# Designing a minibinder against a DUF4398 protein

The target is a DUF4398 domain-containing protein from an unclassified Sphingorhabdus, and the sequence shown may be just one domain of it.

Target: MGRSNDARMKKIPLIVVGLALTLSGCAMQEGDFPSLAKRPYEDAATNSNPVSPPASPAVAALPGALQLAVDKAVRQSSLAHAKFLRNLSGVKRLVNNARGSAISSEAWVAAQMDLSALEIGRGPSISALADIDGMYISRLEAEYIDKDSGGAAIIAEKRELIQQQVKSQQDEIDAMKAQLR

The starting binder has 72 residues and three helices: MRGFREIAKKSKGYSKEQKQKVLADIERAIELLQSSIELLESVKDKDAKEQAERNKEIIKYLQKWMKKIKKN

The predicted pose of the binder on its target:
């Protein structure tokens, strides 16, 4: 369970490639013909999606399992980030109180323990960044092999959010470590 | 990463614009992986360091195929 499910390299390429092939085949056929929106006039255009977005489909056509994996990575990081932020002020107080204390003093040890716990607790954000990097590379590769368009750019956008969360966490951790020297 | 080997082979038939796009996409991918490496290496965690090393290997692979695409 813990290791980001992986063999990250092996898992990610396998999942993305297989799902991309399946989705592009089915989705493209279906999507093409509703753009024949002229036909749906006479039919159940009312039901299907008479307002089907023109062309944005390529970007919205991530394979279902890949979309779920991307969303899971975003949720995983954001949950860890929220927990990090909730604990941050308390840890900052302990670090400030221990500033200048001798190594191994009670104040120093308490601050080090809480800082370490904070760093360990944000680990799911690190795992999510690693996972989404792999998803992005695999999707970009699949787009050129299968001539799909879009998808990789959406993953890159979600990755940017995760990266910002990890960077913010690391900056705070590094600042507190510097205070306890 | 066998896929970018196939992309390099296919790039012989790409237009100039198609080559420029794939090269730009690979360059962006390298930049994203490099930013992750910086963060992953700053974390005191064995799994994070291992991922940073895997990202470095991916970058070397992408750079190899970028060179081949440029020659084609």
């Amino acid at each position: 369970m813990g290791r980001s499910n992986d063999a990250r390299m092996k898992k990610i390429p396998l999942i993305v490639v297989g799902l991309a092939l399946t989705l592009s085949g089915c989705a493209m056929q279906e999507g093409d013909f509703p753009s024949l929106a002229k036909r749906p006039y006479e039919d159940a255009a009312t039901n299907s999606n008479p307002v089907s977005p023109p062309a944005s489909p390529a970007v919205a056509a991530l394979p279902g399992a890949l979309q779920l994996a991307v969303d899971k990575a975003v949720r995983q990081s954001s949950l860890a980030h929220a927990k990090f932020l909730r604990n941050l002020s308390g840890v900052k107080r302990l670090v400030n109180n221990a500033r200048g204390s001798a190594i191994s003093s009670e104040a120093w040890v308490a601050a080090q323990m809480d800082l370490s716990a904070l760093e360990i607790g944000r680990g799911p954000s690190i795992s999510a960044l690693a996972d989404i990097d792999g998803m992005y590379i695999s999707r970009l590769e699949a787009e050129y092999i299968d001539k799909d368009s879009g998808g990789a750019a959406i993953i890159a956008e979600k990755r940017e959010l995760i990266q910002q969360q990890v960077k913010s966490q690391q900056d705070e951790i590094d600042a507190m470590k510097a205070q306890l020297r | 990463m066998r896929g970018f080997r196939e992309i390099a082979k296919k790039s012989k038939g790409y237009s100039k614009e198609q080559k420029q796009k794939v090269l730009a996409d690979i360059e962006r991918a390298i930049e994203l992986l490099q930013s992750s490496i910086e963060l992953l290496e700053s974390v005191k965690d064995k799994d994070a360091k291992e991922q940073a090393e895997r990202n470095k290997e991916i970058i070397k692979y992408l750079q190899k195929w970028m060179k081949k695409i440029k020659k084609n």

The site is a helical surface where hydrophobic side chains such as I126, I137, L140 and Y144 lie among charged ones such as D133, E141 and R159. Residues numbered above 72 belong to the target; lower numbers belong to the binder unless stated otherwise.

Nothing here is measured: every structure and outcome is a computational prediction. Each candidate is made from the incumbent, the best design so far, and compared with it.

## 1. L32→V + S42→D

On helix 2, L32 lies against Y136 and R159, while S42 grazes Q170. Predicted binding is essentially unchanged, so the starting design remains the incumbent. The pose shifts, but V32 keeps both neighbors and the backbone hydrogen bond to R159, which may explain the tolerance. D42 has no lasting contact.

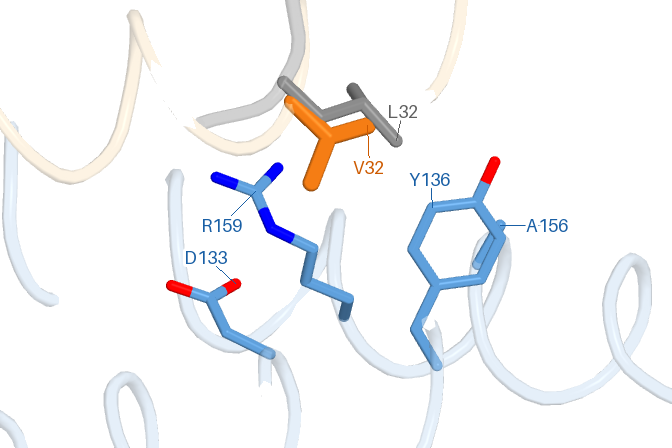
L32→V beside target Y136 and R159, with the old side chain gray, the new one orange and target residues blue. The close-ups each come from a single predicted structure, whose polar contacts are dashed; the text counts only contacts that most of the models share.

## 2. D25→E + S36→I

Both sit on helix 2. D25 touches L140 and hydrogen-bonds to Y144; S36 touches L129 and hydrogen-bonds to D133 and R159. The result is a large predicted loss, with no reliable placement of the binder. Isoleucine lacks serine's hydroxyl and glutamate lengthens the acid, so either could disrupt a polar anchor.

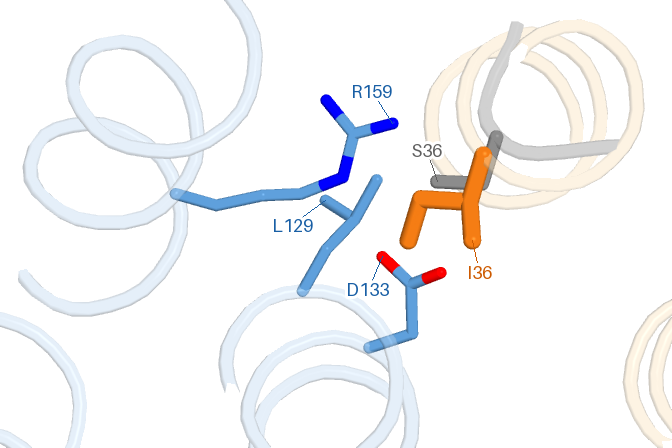
S36→I with target L129, D133 and R159.

## 3. A29→M + V43→M

A29, on helix 2, brushes Y136, I137 and L140; V43, in a loop, rests on I126. This candidate is less likely to bind, by the model. M29 reaches I137 and L140, and M43 adds G123, but the binder moves and S35 loses its hydrogen bond to R159. The extra bulk may displace existing contacts.

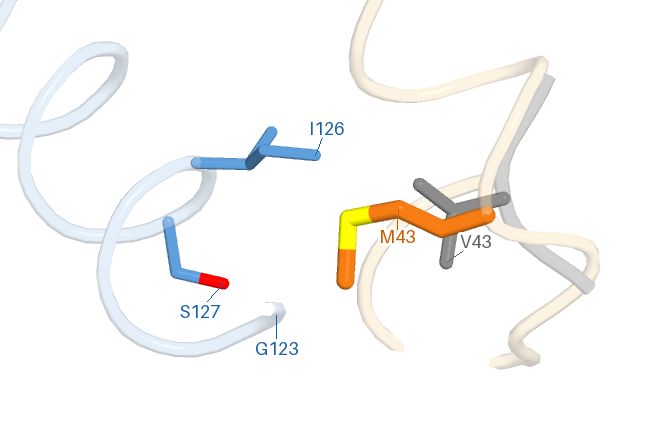
V43→M with target G123, I126 and S127.

## 4. L33→F + L62→F

L33, on helix 2, contacts D133 and I137, and L62, on helix 3, only skims I137. The pair is predicted to diminish binding sharply. Both rings meet I137, the pose changes, and the hydrogen bond from N55 to D133 disappears. Two rings may crowd this spot.

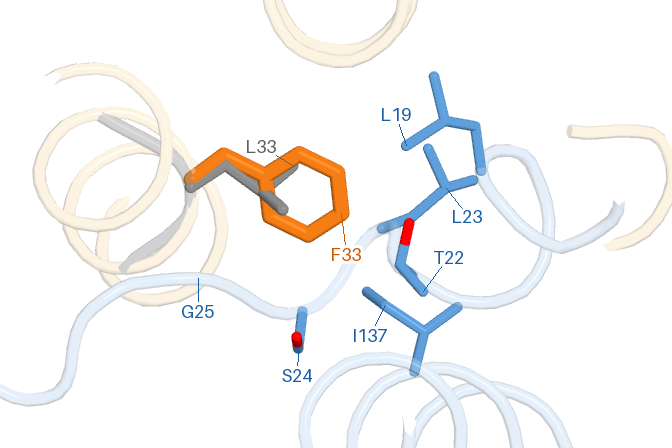
L33→F with target I137, L19 and L23.

## 5. I7→L + S36→I

I7, on helix 1, leans on Y144 and I145, while S36 bonds to D133 and R159. The model finds this candidate much less likely to bind. In a shifted pose, L7 lets go of I145, and I36 meets L129 and A130 without either hydrogen bond. Hydrophobic contact seems a poor replacement for those bonds.

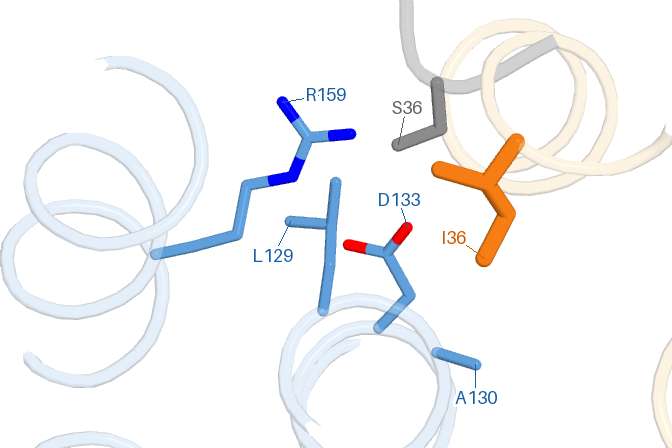
S36→I with target L129, A130, D133 and R159.

## 6. M1→N + L39→Q

The terminal M1 touches I137, and L39, on helix 2, sits against V166 and K167. The outcome is a predicted loss. N1 leaves I137, while Q39 hydrogen-bonds to R122 and contacts I126, L129 and V166. As the binder moves, S35 and S36 both lose their bonds to R159, which probably outweighs the additions.

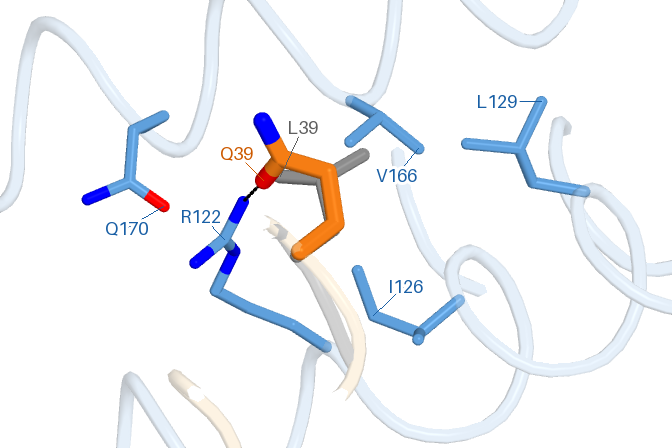
L39→Q with target R122, I126, L129 and V166.

## 7. G3→K + A29→F

G3, on helix 1, is in faint contact with E141 and I145, as A29 is with Y136, I137 and L140. Predicted binding falls steeply, and the model settles on no trustworthy pose. Small residues may let these helices approach the target closely, although the two effects cannot be separated.

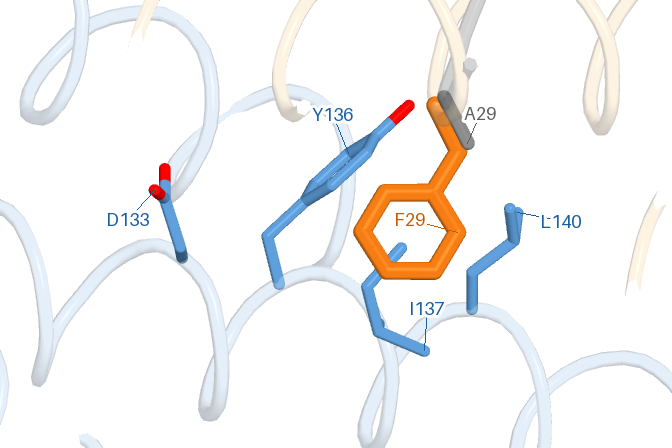
A29→F with target Y136, I137 and L140.

## 8. K21→A + R28→L

These helix 2 residues are peripheral, K21 grazing Y144 and R28 grazing Y136. The substitutions are predicted to diminish binding. A21 still brushes Y144, and L28 meets the target's I12. Two positive charges are gone, but the contacts do not explain the decline.

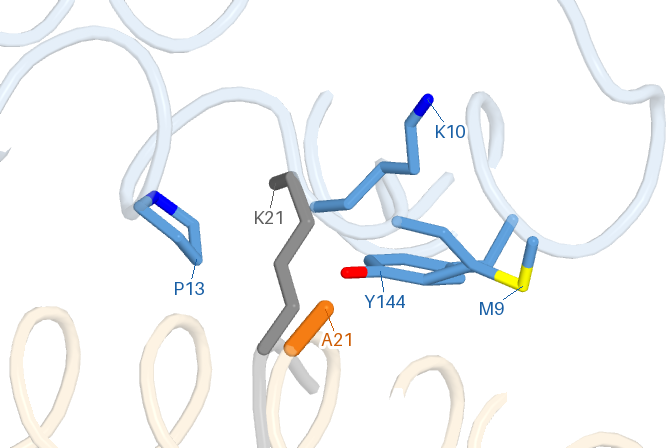
K21→A with target K10, P13 and Y144.

## 9. A29→V + L33→A

A29 lightly touches Y136, I137 and L140, and one turn along, L33 covers D133 and I137. A large predicted loss follows, leaving the pose uncertain. Branched valine may fit poorly at 29 and is less favorable in a helix, while alanine at 33 would cover less of I137.

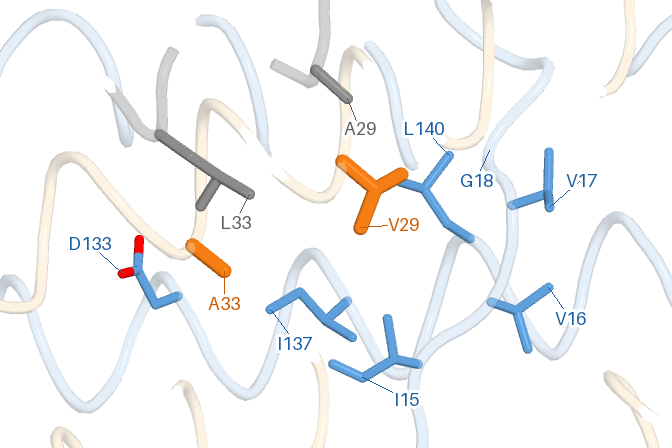
A29→V + L33→A with target D133, I137 and L140.

## 10. G3→W + V22→F

G3 skims E141 and I145, while V22, on helix 2, rests on Y144. By the model, the candidate is less likely to bind. W3 meets I137 and E141 and F22 keeps Y144, but the binder shifts and F4 loses L140. The rings may disturb more packing than they add.

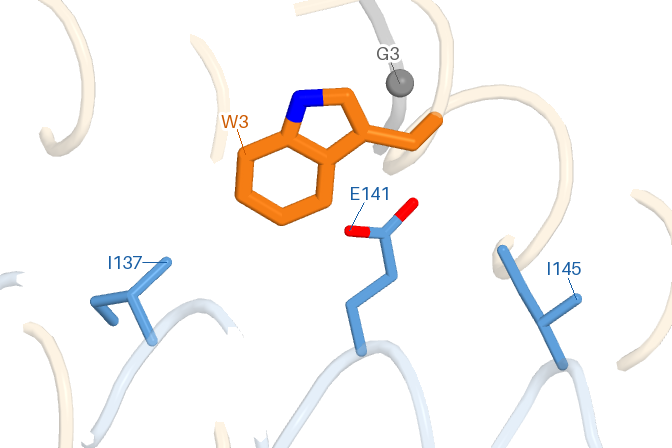
G3→W with target I137, E141 and I145.

## 11. Y14→W + N55→D

Y14, in the loop after helix 1, just reaches Y144; N55, on helix 3, hydrogen-bonds to D133. This pair is predicted to boost binding and becomes the incumbent. W14 now lies against Y144, plausibly thanks to its broader ring. D55 puts a negative charge near D133, normally unfavorable, and L33 loses I137. Tryptophan is thus the likelier contributor, though neither substitution is tested alone.

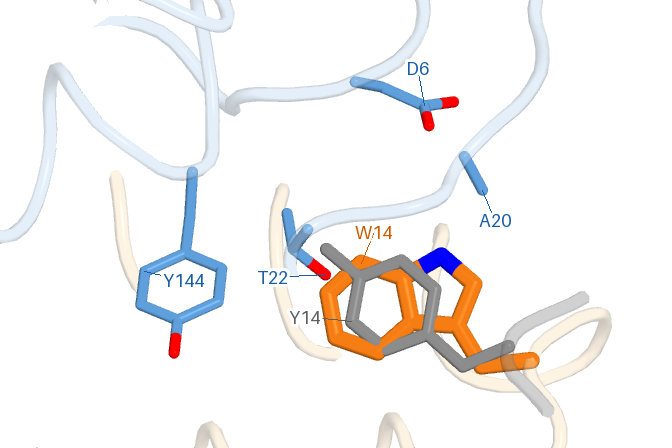
Y14→W with target Y144, A20 and T22.

## 12. L39→H + Q51→M

In the new incumbent, L39 contacts Q163, V166 and K167, and Q51, on helix 3, touches A130. The candidate is far less likely to bind, by the model. Both replacements keep those neighbors, yet the pose moves and S35 loses its bond to R159. Histidine, like glutamine earlier, may be too polar beside V166.

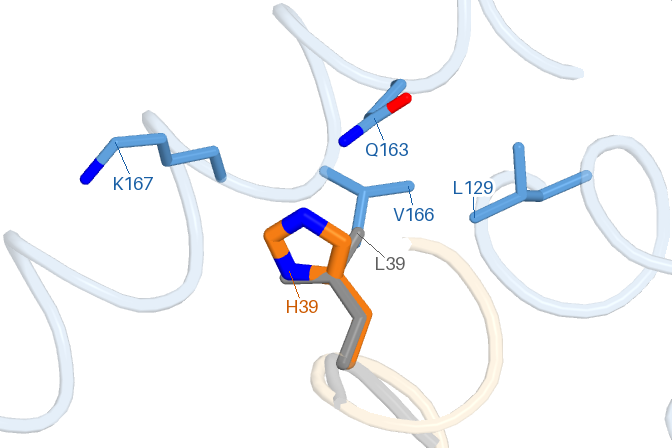
L39→H with target Q163, V166 and K167.

## 13. R28→K + L33→I

R28 brushes Y136, and L33 touches D133. The prediction stays about level, and the incumbent stands. K28 remains peripheral, while I33 reaches D133 and I137 in an adjusted pose. Both substitutions preserve side-chain character, which probably accounts for the indifference.

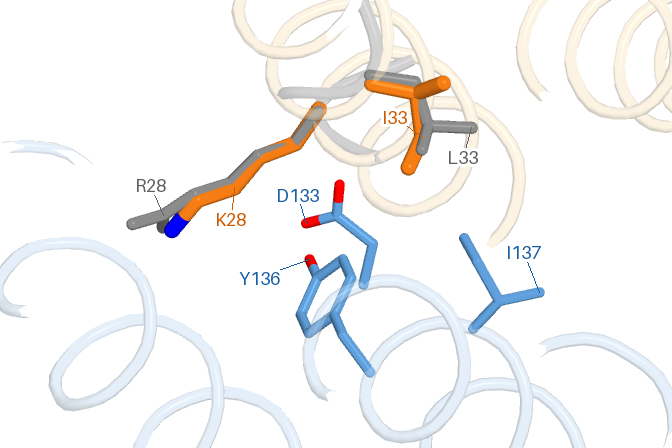
R28→K + L33→I with target D133, Y136 and I137.

## 14. E6→L + L33→F

E6, on helix 1, grazes I145, and L33 touches D133. There is no clear predicted gain or loss, so neither substitution is kept. The pose shifts, with L6 on I145 and F33 on D133 and I137. Phenylalanine can evidently fit at 33, suggesting that candidate 4 suffered from F62, the combination or its different background.

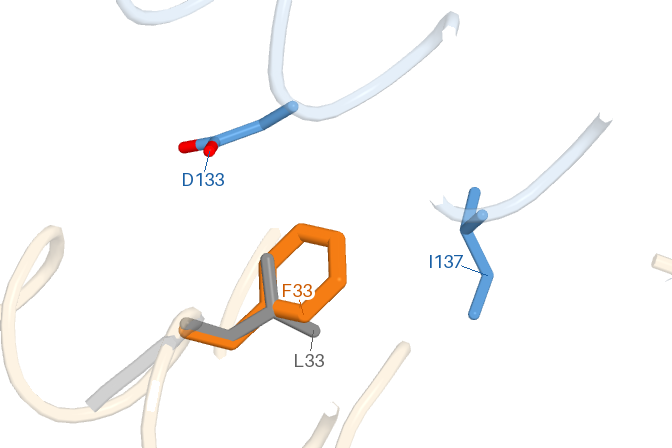
L33→F with target D133 and I137.

## 15. Q18→Y + A29→F

Q18, on helix 2, has no consistent target contact; A29 lies close to Y136, I137 and L140. The pair is predicted to diminish binding severely, and no dependable pose emerges. F29 has now accompanied this result with two different partners, pointing to insufficient room for its ring.

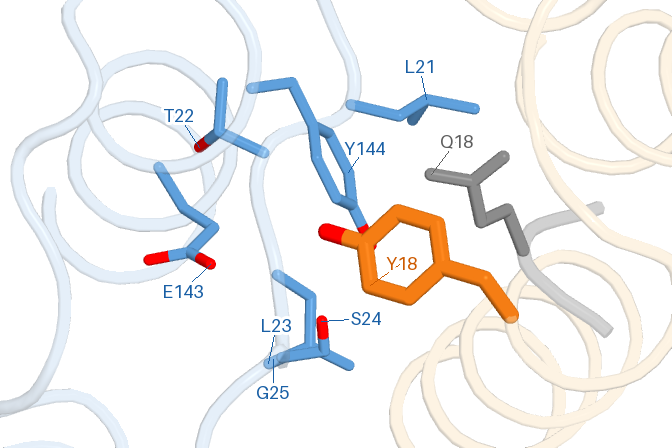
Q18→Y with target E143, Y144 and L23.

## 16. R28→T + S36→I

R28 skims Y136, and S36 hydrogen-bonds to D133 and R159. The model predicts a large loss. T28 stays marginal, while I36 again gives up both bonds for contact with L129 and A130 as the binder shifts. Three steep declines with different partners implicate this substitution.

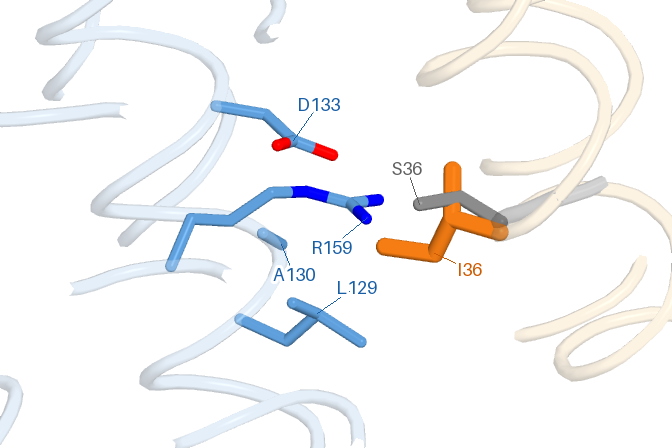
S36→I with target L129, A130, D133 and R159.

## 17. L32→F + S35→D

L32 lies against Y136 and R159, and S35, also on helix 2, hydrogen-bonds to R159. The outcome is a predicted gain, making this the incumbent. F32 keeps leucine's contacts and adds A156, while D35 forms a salt bridge with R159. The pose shifts, bringing F4 onto I137 and A29 onto Y136. A broader hydrophobic surface and a complementary charge could both contribute.

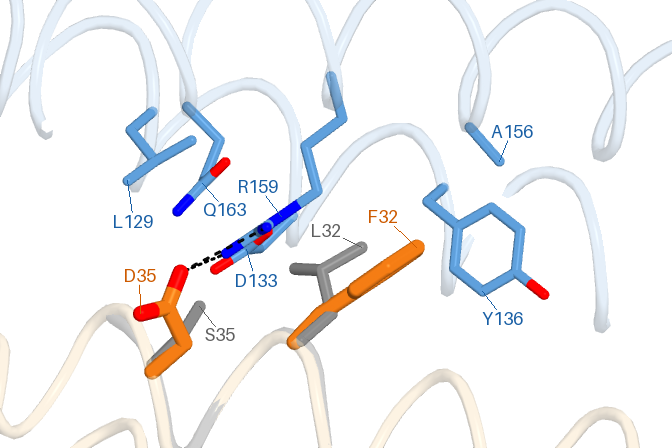
L32→F + S35→D with target Y136, A156 and R159.

## What the target wants

The best design is candidate 17, which carries Y14→W + L32→F + S35→D + N55→D. The model is confident in its interface and finds it much more likely to bind than the starting design.

Its sequence: MRGFREIAKKSKGWSKEQKQKVLADIERAIEFLQDSIELLESVKDKDAKEQAERDKEIIKYLQKWMKKIKKN

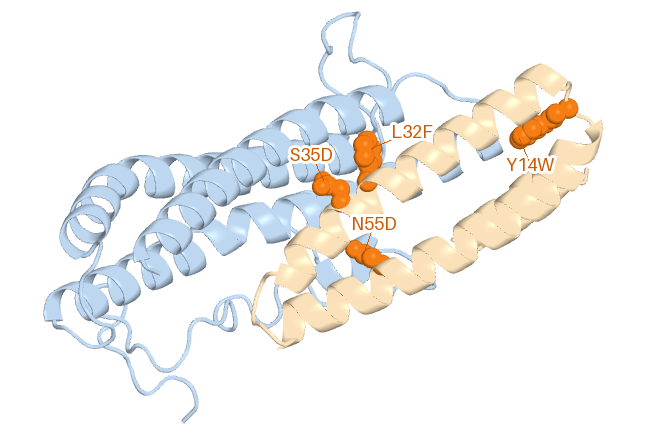
The final complex, with the target pale blue, the binder pale orange and the changed side chains as orange spheres.

Helix 2 carries most of the interface. Around target R159, the predictions favor an aromatic residue at 32, an acid at 35 and a small hydrogen-bonding serine at 36, which also engages D133. Target Y144 is surrounded by hydrophobic I7, W14 and V22, with D25 supplying a hydrogen bond. F4 covers I137 and E141, position 33 accepts leucine, isoleucine or phenylalanine against I137, and L39 and L40 cover V166, I126 and A130. D55 is retained without evidence that it helps.

Because substitutions come in pairs, individual preferences remain inferences. The predictions favor keeping positions 3 and 29 small, and they argue against isoleucine at 36, polar replacements at 39, paired rings at 33 and 62, and added bulk that pulls the binder's hydrogen bonds away from R159.